The binder starts out over a patch of strands on Grainyhead-like protein 1 homolog, where exposed hydrophobic side chains are bordered by charged ones. Every structure and outcome here is computational, judged from a predicted interface without any assay.

Target: MKRMACVAEEDICVPQPKKPKVDLQRRVLLYVRKECDEVFDALMLRSPTLNALTEAISEKYALPIDKKARVYQKSKKGVLVNMDDNMIQHYSNEDTFILAVESSAESFRVTLSEI

Starting binder: NRWLEQVYIYFRQGPEEPEREEIRELAFRFDDLYRENEDPEIKRLIREIQNLIHNFLQELARRELSEEEEAELFREFRREFLERLRRLLDYINQ

Predicted starting complex, target first:
Amino acid sequence: MKRMACVAEEDICVPQPKKPKVDLQRRVLLYVRKECDEVFDALMLRSPTLNALTEAISEKYALPIDKKARVYQKSKKGVLVNMDDNMIQHYSNEDTFILAVESSAESFRVTLSEI
Amino acid sequence: NRWLEQVYIYFRQGPEEPEREEIRELAFRFDDLYRENEDPEIKRLIREIQNLIHNFLQELARRELSEEEEAELFREFRREFLERLRRLLDYINQ
Repeated sequence: MKRMACVAEEDICVPQPKKPKVDLQRRVLLYVRKECDEVFDALMLRSPTLNALTEAISEKYALPIDKKARVYQKSKKGVLVNMDDNMIQHYSNEDTFILAVESSAESFRVTLSEI
Repeated sequence: NRWLEQVYIYFRQGPEEPEREEIRELAFRFDDLYRENEDPEIKRLIREIQNLIHNFLQELARRELSEEEEAELFREFRREFLERLRRLLDYINQ
């Protein structure tokens, strides 16, 4: 694989239609609590990705990370949306959520509810 | 080690209240340090510092603090943070 174009980009001004850069080295700090709790826990994501989110949740709450976990975000209006990397990449530091974990037969569901 | 000493000197000087972004950077750097070290005593000291940082950030997020209350909260945090950081530095440098 050749990467000559990457090295020469400093002086190249040819317009390129490019997607916005994603900084996968960016860390994300979130605060979460259960519905019944008053105090938030810190979730330290190593990158703005779903994998980093699930790892942080698993470490904090001792959940099996290798099992089928379905992760959702619940909007203020109650809309349940599948979580993905794009959603997490738009989080701001210290964004807060109510965390719910529900177990079922062979999977568990994680829901981050907007406050 | 040099970063830890710089942080100690910075907070010891009695600065104006640091920006929230600076405190979050402390949190991430101490998380890195925790994961990089295997010495149980270093990890214990880092964990105590992490708890102080997150307690402080969460209290700031309450948003009902007056400027005077916020300044008092920062002074208490600084005192406790410096105490723990000094212990960590003493342990590392022995």

Helices 2 and 3 of this minibinder cover target Leu29, Tyr31, Ala42 and Met44, with salt bridges to target Arg27, Glu59 and Glu94 around them. Each trial alters the reference, the best design so far, which at first is the starting binder.

## Trial 1: F28Y and Q58R

Binder Phe28, in helix 2, rests on target Arg27, Val28, Leu29 and Met44. Gln58, in helix 3, lies against target Tyr31 and Phe40, hydrogen-bonding to the latter's backbone. Predicted affinity falls sharply, and the model cannot place the binder confidently. Added polarity over these largely hydrophobic spots may be responsible.

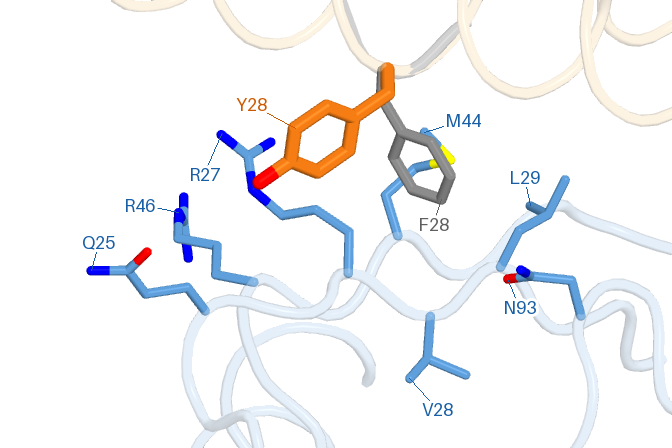
F28Y (old side chain gray, new orange) overlaid on the reference pose near target Arg27, Leu29 and Met44 (blue). The close-ups each come from a single predicted structure, whose polar contacts are dashed; only those that persist from model to model count as bonds in the text.

## Trial 2: D32Y and R35E

In binder helix 2, Asp32 pairs with target Arg27, while Arg35 pairs with target Glu59 and lies against the like-charged target Arg46. The calculation strongly disfavors the variant, leaving its position uncertain. Neither salt bridge can survive, and Glu35 could repel target Glu59.

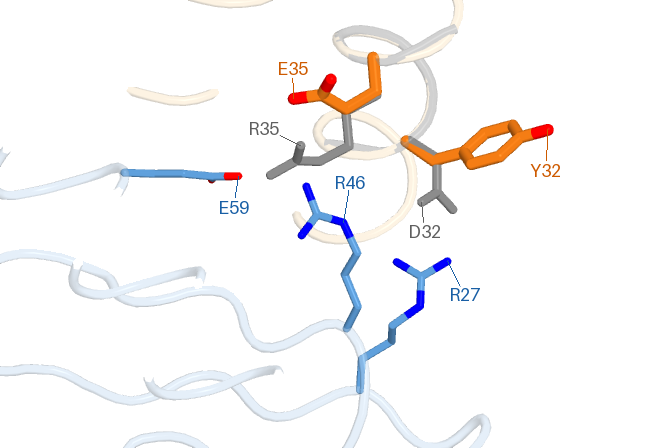
D32Y and R35E overlaid near target Arg27, Arg46 and Glu59.

## Trial 3: D31I and D32I

Binder Asp31 grazes target Met44, next to Asp32 and its salt bridge with target Arg27. By the model, this variant is far less likely to bind, and no reliable complex emerges. Losing two acids near an arginine plausibly outweighs any hydrophobic gain.

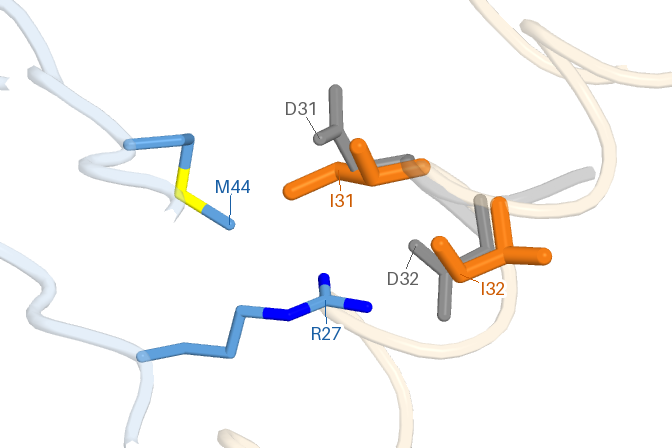
D31I and D32I overlaid near target Arg27 and Met44.

## Trial 4: R20K and F28M

Binder Arg20, in helix 2, forms a salt bridge with target Glu94, and Phe28 covers target Leu29 and its neighbors. The pair is predicted to weaken binding greatly, with no settled placement. Lysine keeps the charge and methionine the hydrophobicity, so shape may matter at one or both sites.

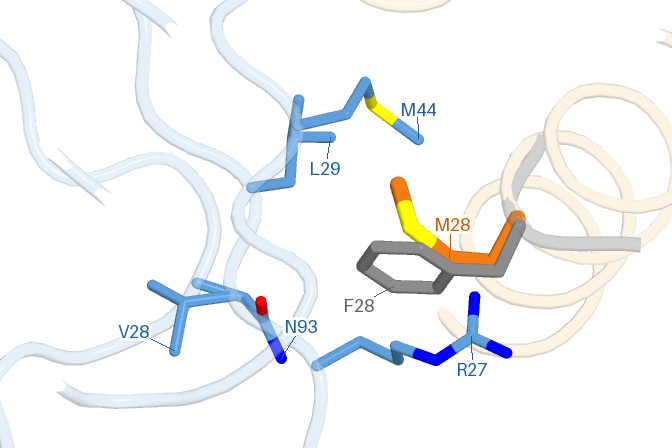
F28M overlaid near target Val28, Leu29 and Met44.

## Trial 5: A27E and F28W

Binder Ala27 only brushes target Met44, which Phe28 also contacts. These substitutions are expected to reduce affinity severely, and the binding mode is unresolved. Glutamate brings charge to a nonpolar surface, and tryptophan may be too large.

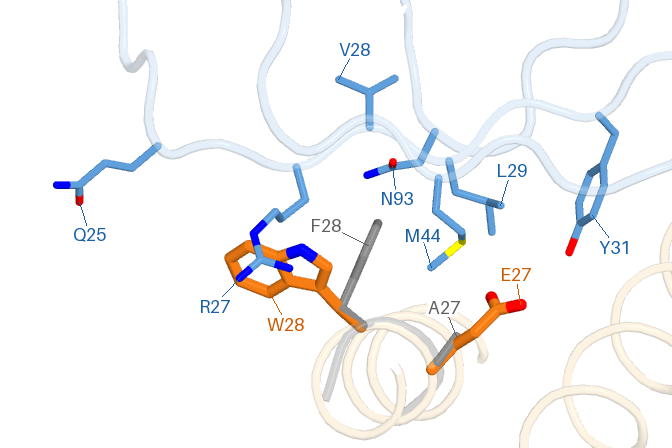
A27E and F28W overlaid near target Leu29 and Met44.

## Trial 6: R20K and D32Y

Binder Arg20 and Asp32 pair with target Glu94 and Arg27, respectively. Predicted affinity drops steeply, without a trustworthy pose. Every variant so far lacking Asp32 fares badly, suggesting its charge matters, though it never changes alone.

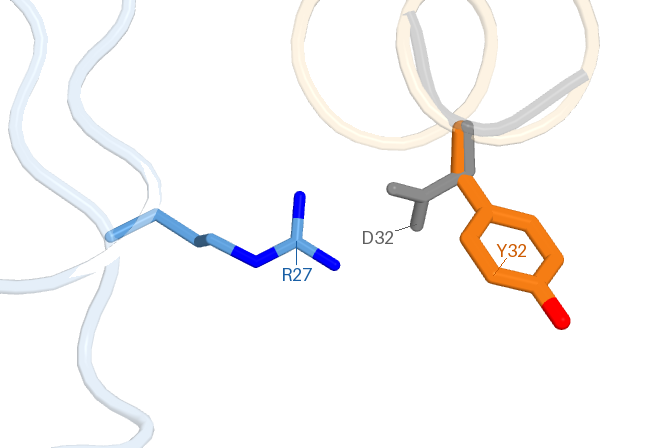
D32Y overlaid near target Arg27.

## Trial 7: R35N and H54N

Binder Arg35 bridges to target Glu59. His54, in helix 3, touches target Leu29, Ala42 and Met44 and hydrogen-bonds to target Tyr31. The variant is heavily disfavored by the calculation, which finds no dependable arrangement. Asparagine cannot keep the salt bridge at 35 and probably suits the hydrophobic surface under 54 poorly.

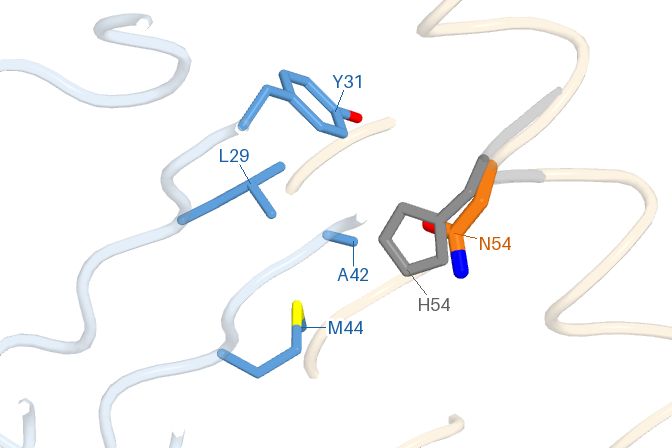
H54N overlaid near target Leu29, Tyr31, Ala42 and Met44.

## Trial 8: A27L and Q58W

Binder Ala27 just reaches target Met44, and Gln58 sits on target Tyr31 and Phe40. Binding is predicted to weaken greatly, and the binder's placement is doubtful. Tryptophan may crowd the target's aromatic rings, but the two effects cannot be separated.

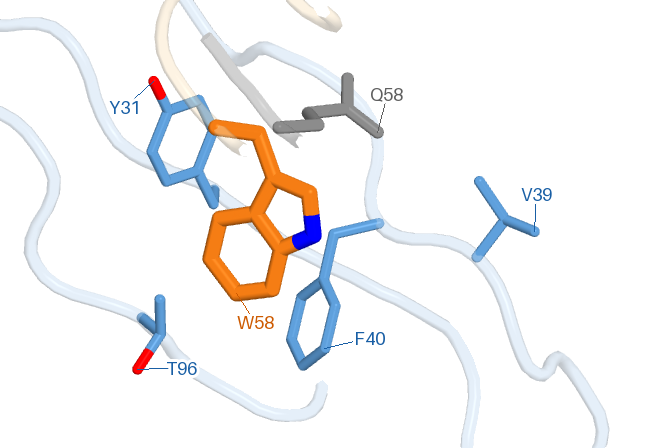
Q58W with target Tyr31, Val39, Phe40 and Thr96.

## Trial 9: R20K and A27I

Binder Arg20 pairs with target Glu94, while Ala27 skims target Met44. The model rates binding far less likely and offers no convincing complex. Lysine's shorter reach could be at fault, as could β-branched isoleucine within a helix.

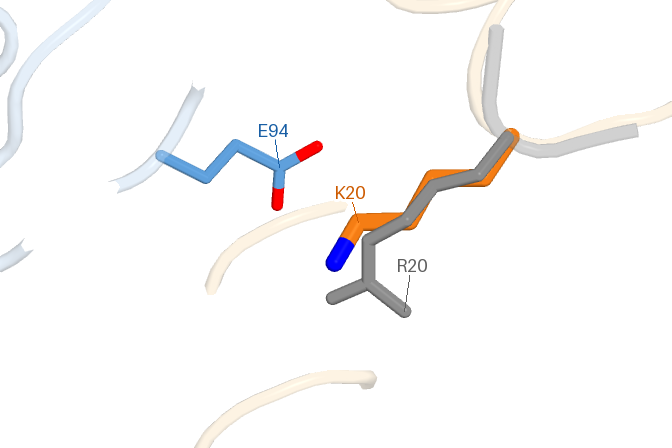
R20K overlaid near target Glu94.

## Trial 10: L52V and H54F

In binder helix 3, Leu52 has no consistent target contact, whereas His54 lies on the hydrophobic patch and hydrogen-bonds to target Tyr31. Predicted affinity is essentially unchanged, so the reference stays. Val52 remains off the target, and Phe54 keeps the packing on target Leu29, Ala42 and Met44 without the hydrogen bond, which therefore seems dispensable.

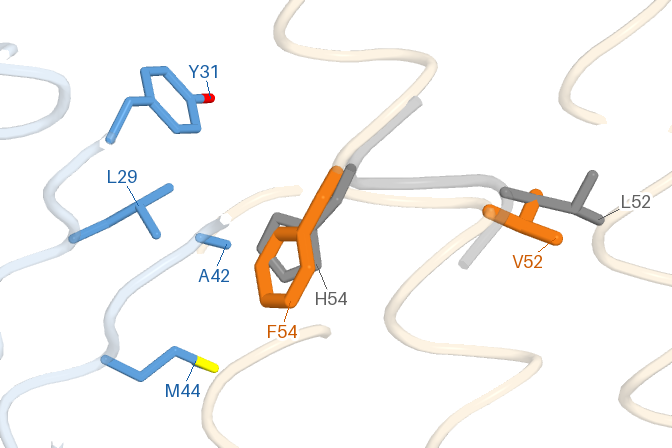
L52V and H54F, with target Leu29, Tyr31, Ala42 and Met44.

## Trial 11: E25Q and R29N

Neither Glu25 nor Arg29, both in binder helix 2, steadily touches the target. Predicted affinity rises, and this variant becomes the reference.

The pose shifts and engages the target's N-terminal loop. Asn29 hydrogen-bonds to target Gln16 and Lys19 and leans on target Pro17, while Gln25 makes light contact. Binder Trp3 gains contacts with target Pro15 and Gln16. Neutral amides may accommodate this lysine-bearing loop better than the charged pair.

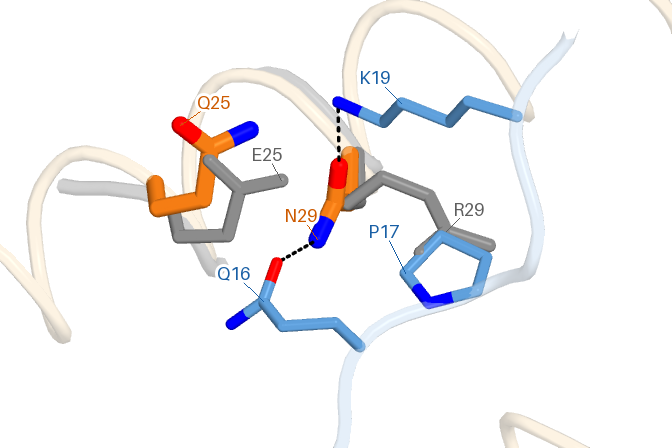
E25Q and R29N with target Gln16, Pro17 and Lys19, the old binder overlaid on the new pose.

## Trial 12: W3Y and A61K

Binder Trp3, in helix 1, lies along target Pro15, Gln16 and Pro17 and hydrogen-bonds to the Pro15 backbone. Ala61, in helix 3, has no steady partner. The substitutions are expected to reduce affinity substantially.

In a shifted pose, Lys61 reaches target Tyr31 and Glu94. Tyr3 touches target Val14 and Pro15 without the hydrogen bond, and binder Gln6, Val7 and Tyr10 lose Pro15. A looser hold on the loop is a likely cause.

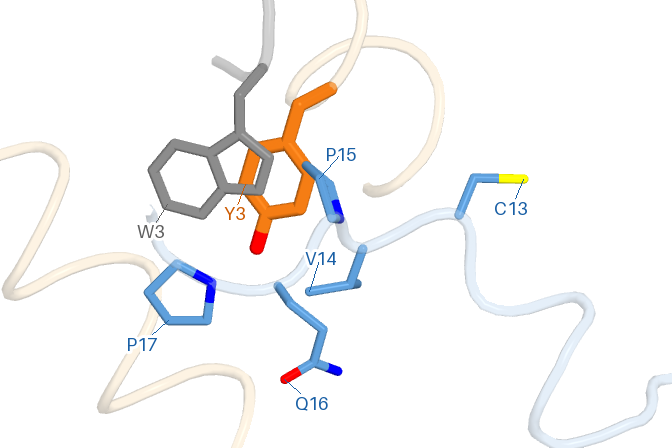
W3Y with target Val14, Pro15, Gln16 and Pro17.

## Trial 13: L57A and Q58N

Binder Leu57 lightly touches target Leu29, Tyr31 and Glu94, and Gln58 now rests on Tyr31 alone. The calculation strongly disfavors this pair and yields no firm pose. Both side chains shorten, perhaps leaving target Tyr31 poorly covered.

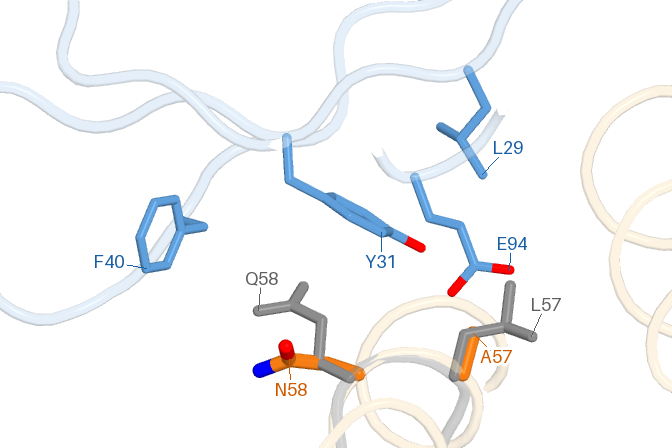
L57A and Q58N overlaid near target Leu29, Tyr31, Phe40 and Glu94.

## Trial 14: A27L and H54I

Binder Ala27 grazes target Met44, while His54 contacts target Leu29, Ala42 and Met44 and hydrogen-bonds to target Tyr31. Together the substitutions are predicted to strengthen binding greatly, and both are carried forward.

Leu27 reaches target Leu29 and Met44, and Ile54 settles on target Ala42, apparently sharing out the hydrophobic patch between them. Binder Arg47 also leaves the like-charged target Lys60. A27L appears in trial 8 too, so that loss probably reflects Q58W or the different background.

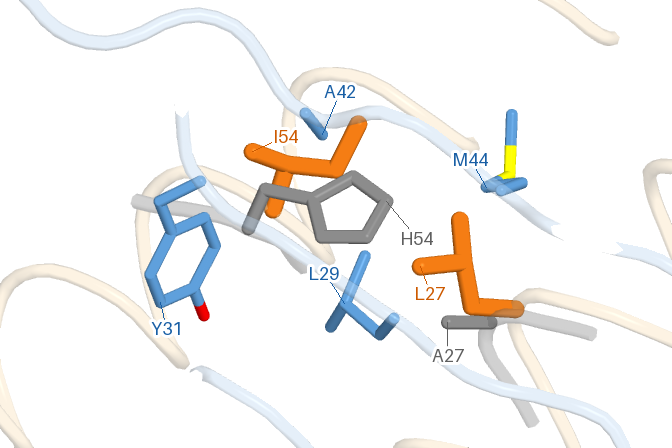
A27L and H54I with target Leu29, Tyr31, Ala42 and Met44.

## Trial 15: P15Y and F28Y

Binder Pro15 sits in a loop without steady target contact, and Phe28 covers target Arg27, Val28, Leu29 and Met44. By the model, binding becomes much less likely.

Tyr15 finds no partner. Tyr28 hydrogen-bonds to target Asn93 and the Leu29 backbone but loses Val28 and Met44. The pose shifts, and several contacts with target Val14 and Pro15 disappear. The hydroxyl may draw the ring off its hydrophobic seat, though losing the binder's proline could contribute.

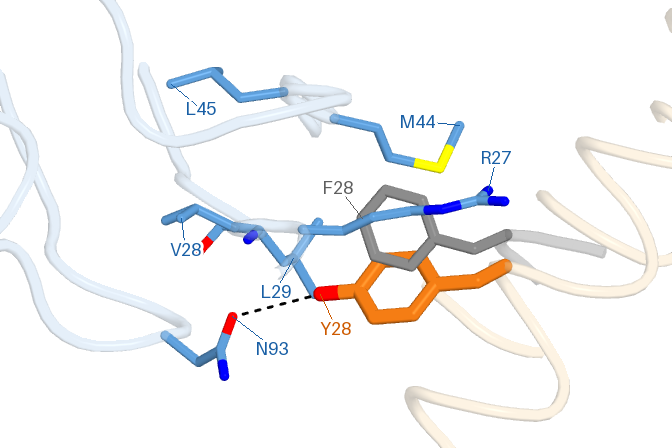
F28Y with target Val28, Leu29, Met44 and Asn93.

## Trial 16: Q58L and R62F

Binder Gln58 touches target Tyr31 and hydrogen-bonds to the target Phe40 backbone, while Arg62, a helical turn away, makes no lasting contact. The calculation favors this variant, which becomes the reference.

Both new side chains pack against target Tyr31 and Phe40, with Leu58 also reaching Asp41 and Phe62 reaching Thr96. Binder Ala61 gains target Tyr31, and Arg47 pairs with target Glu59. Nonpolar cover for the target's aromatic rings likely outweighs the lost hydrogen bond.

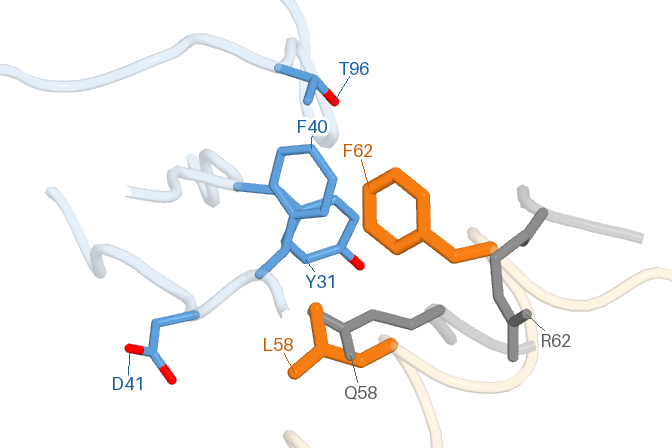
Q58L and R62F with target Tyr31, Phe40, Asp41 and Thr96.

## Trial 17: Y10F and R24I

Binder Tyr10, in helix 1, lies along target Ile12 through Pro15. Arg24, in helix 2, contacts target Leu29 and Asn93 and pairs with target Glu94. Predicted affinity holds about level, and neither substitution is kept.

Phe10 preserves the loop contacts, and Ile24 touches the same partners without the salt bridge. Binder Glu21 gains a hydrogen bond to target Asn93, while Arg47 loses target Glu59, so gains and losses may cancel.

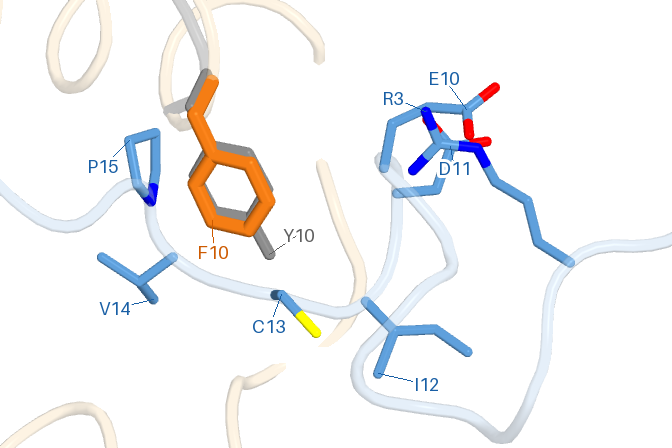
Y10F with target Ile12, Cys13, Val14 and Pro15.

## What the predictions favor

The best design comes from trial 16 and carries E25Q, A27L, R29N, H54I, Q58L and R62F. Its modelled interface is confident, and its predicted affinity is far above the starting binder's.

Final binder: NRWLEQVYIYFRQGPEEPEREEIRQLLFNFDDLYRENEDPEIKRLIREIQNLIINFLLELAFRELSEEEEAELFREFRREFLERLRRLLDYINQ

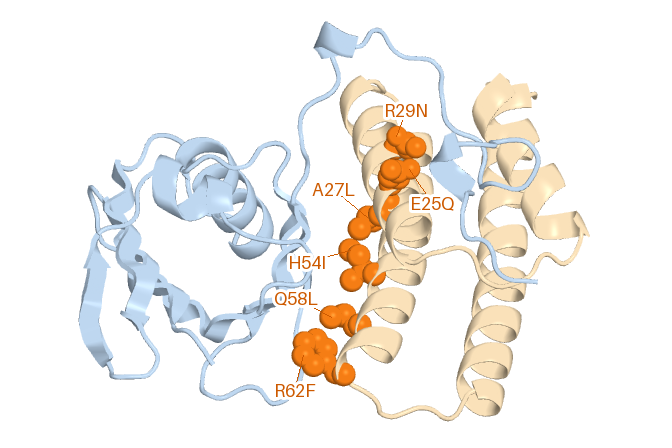
The final complex, with the target pale blue, the binder pale orange and substituted side chains as orange spheres.

The predictions favor hydrophobic cover across the target's strands: binder Leu27 and Phe28 over target Leu29 and Met44, Ile54 over target Ala42, and Leu58 and Phe62 over target Tyr31 and Phe40. The target's N-terminal loop suits aromatics at binder positions 3 and 10 and neutral amides at 25 and 29. At the rim, binder Arg20, Asp32 and Arg35 complement target Glu94, Arg27 and Glu59, while Arg24's charge appears more expendable.

Because substitutions come in pairs, individual blame is tentative. Still, the calculations argue against replacing binder Phe28 or Trp3, disturbing the salt bridges at 20, 32 and 35, adding charge at 27 or 58, placing tryptophan at 58, or shortening 57 and 58 together.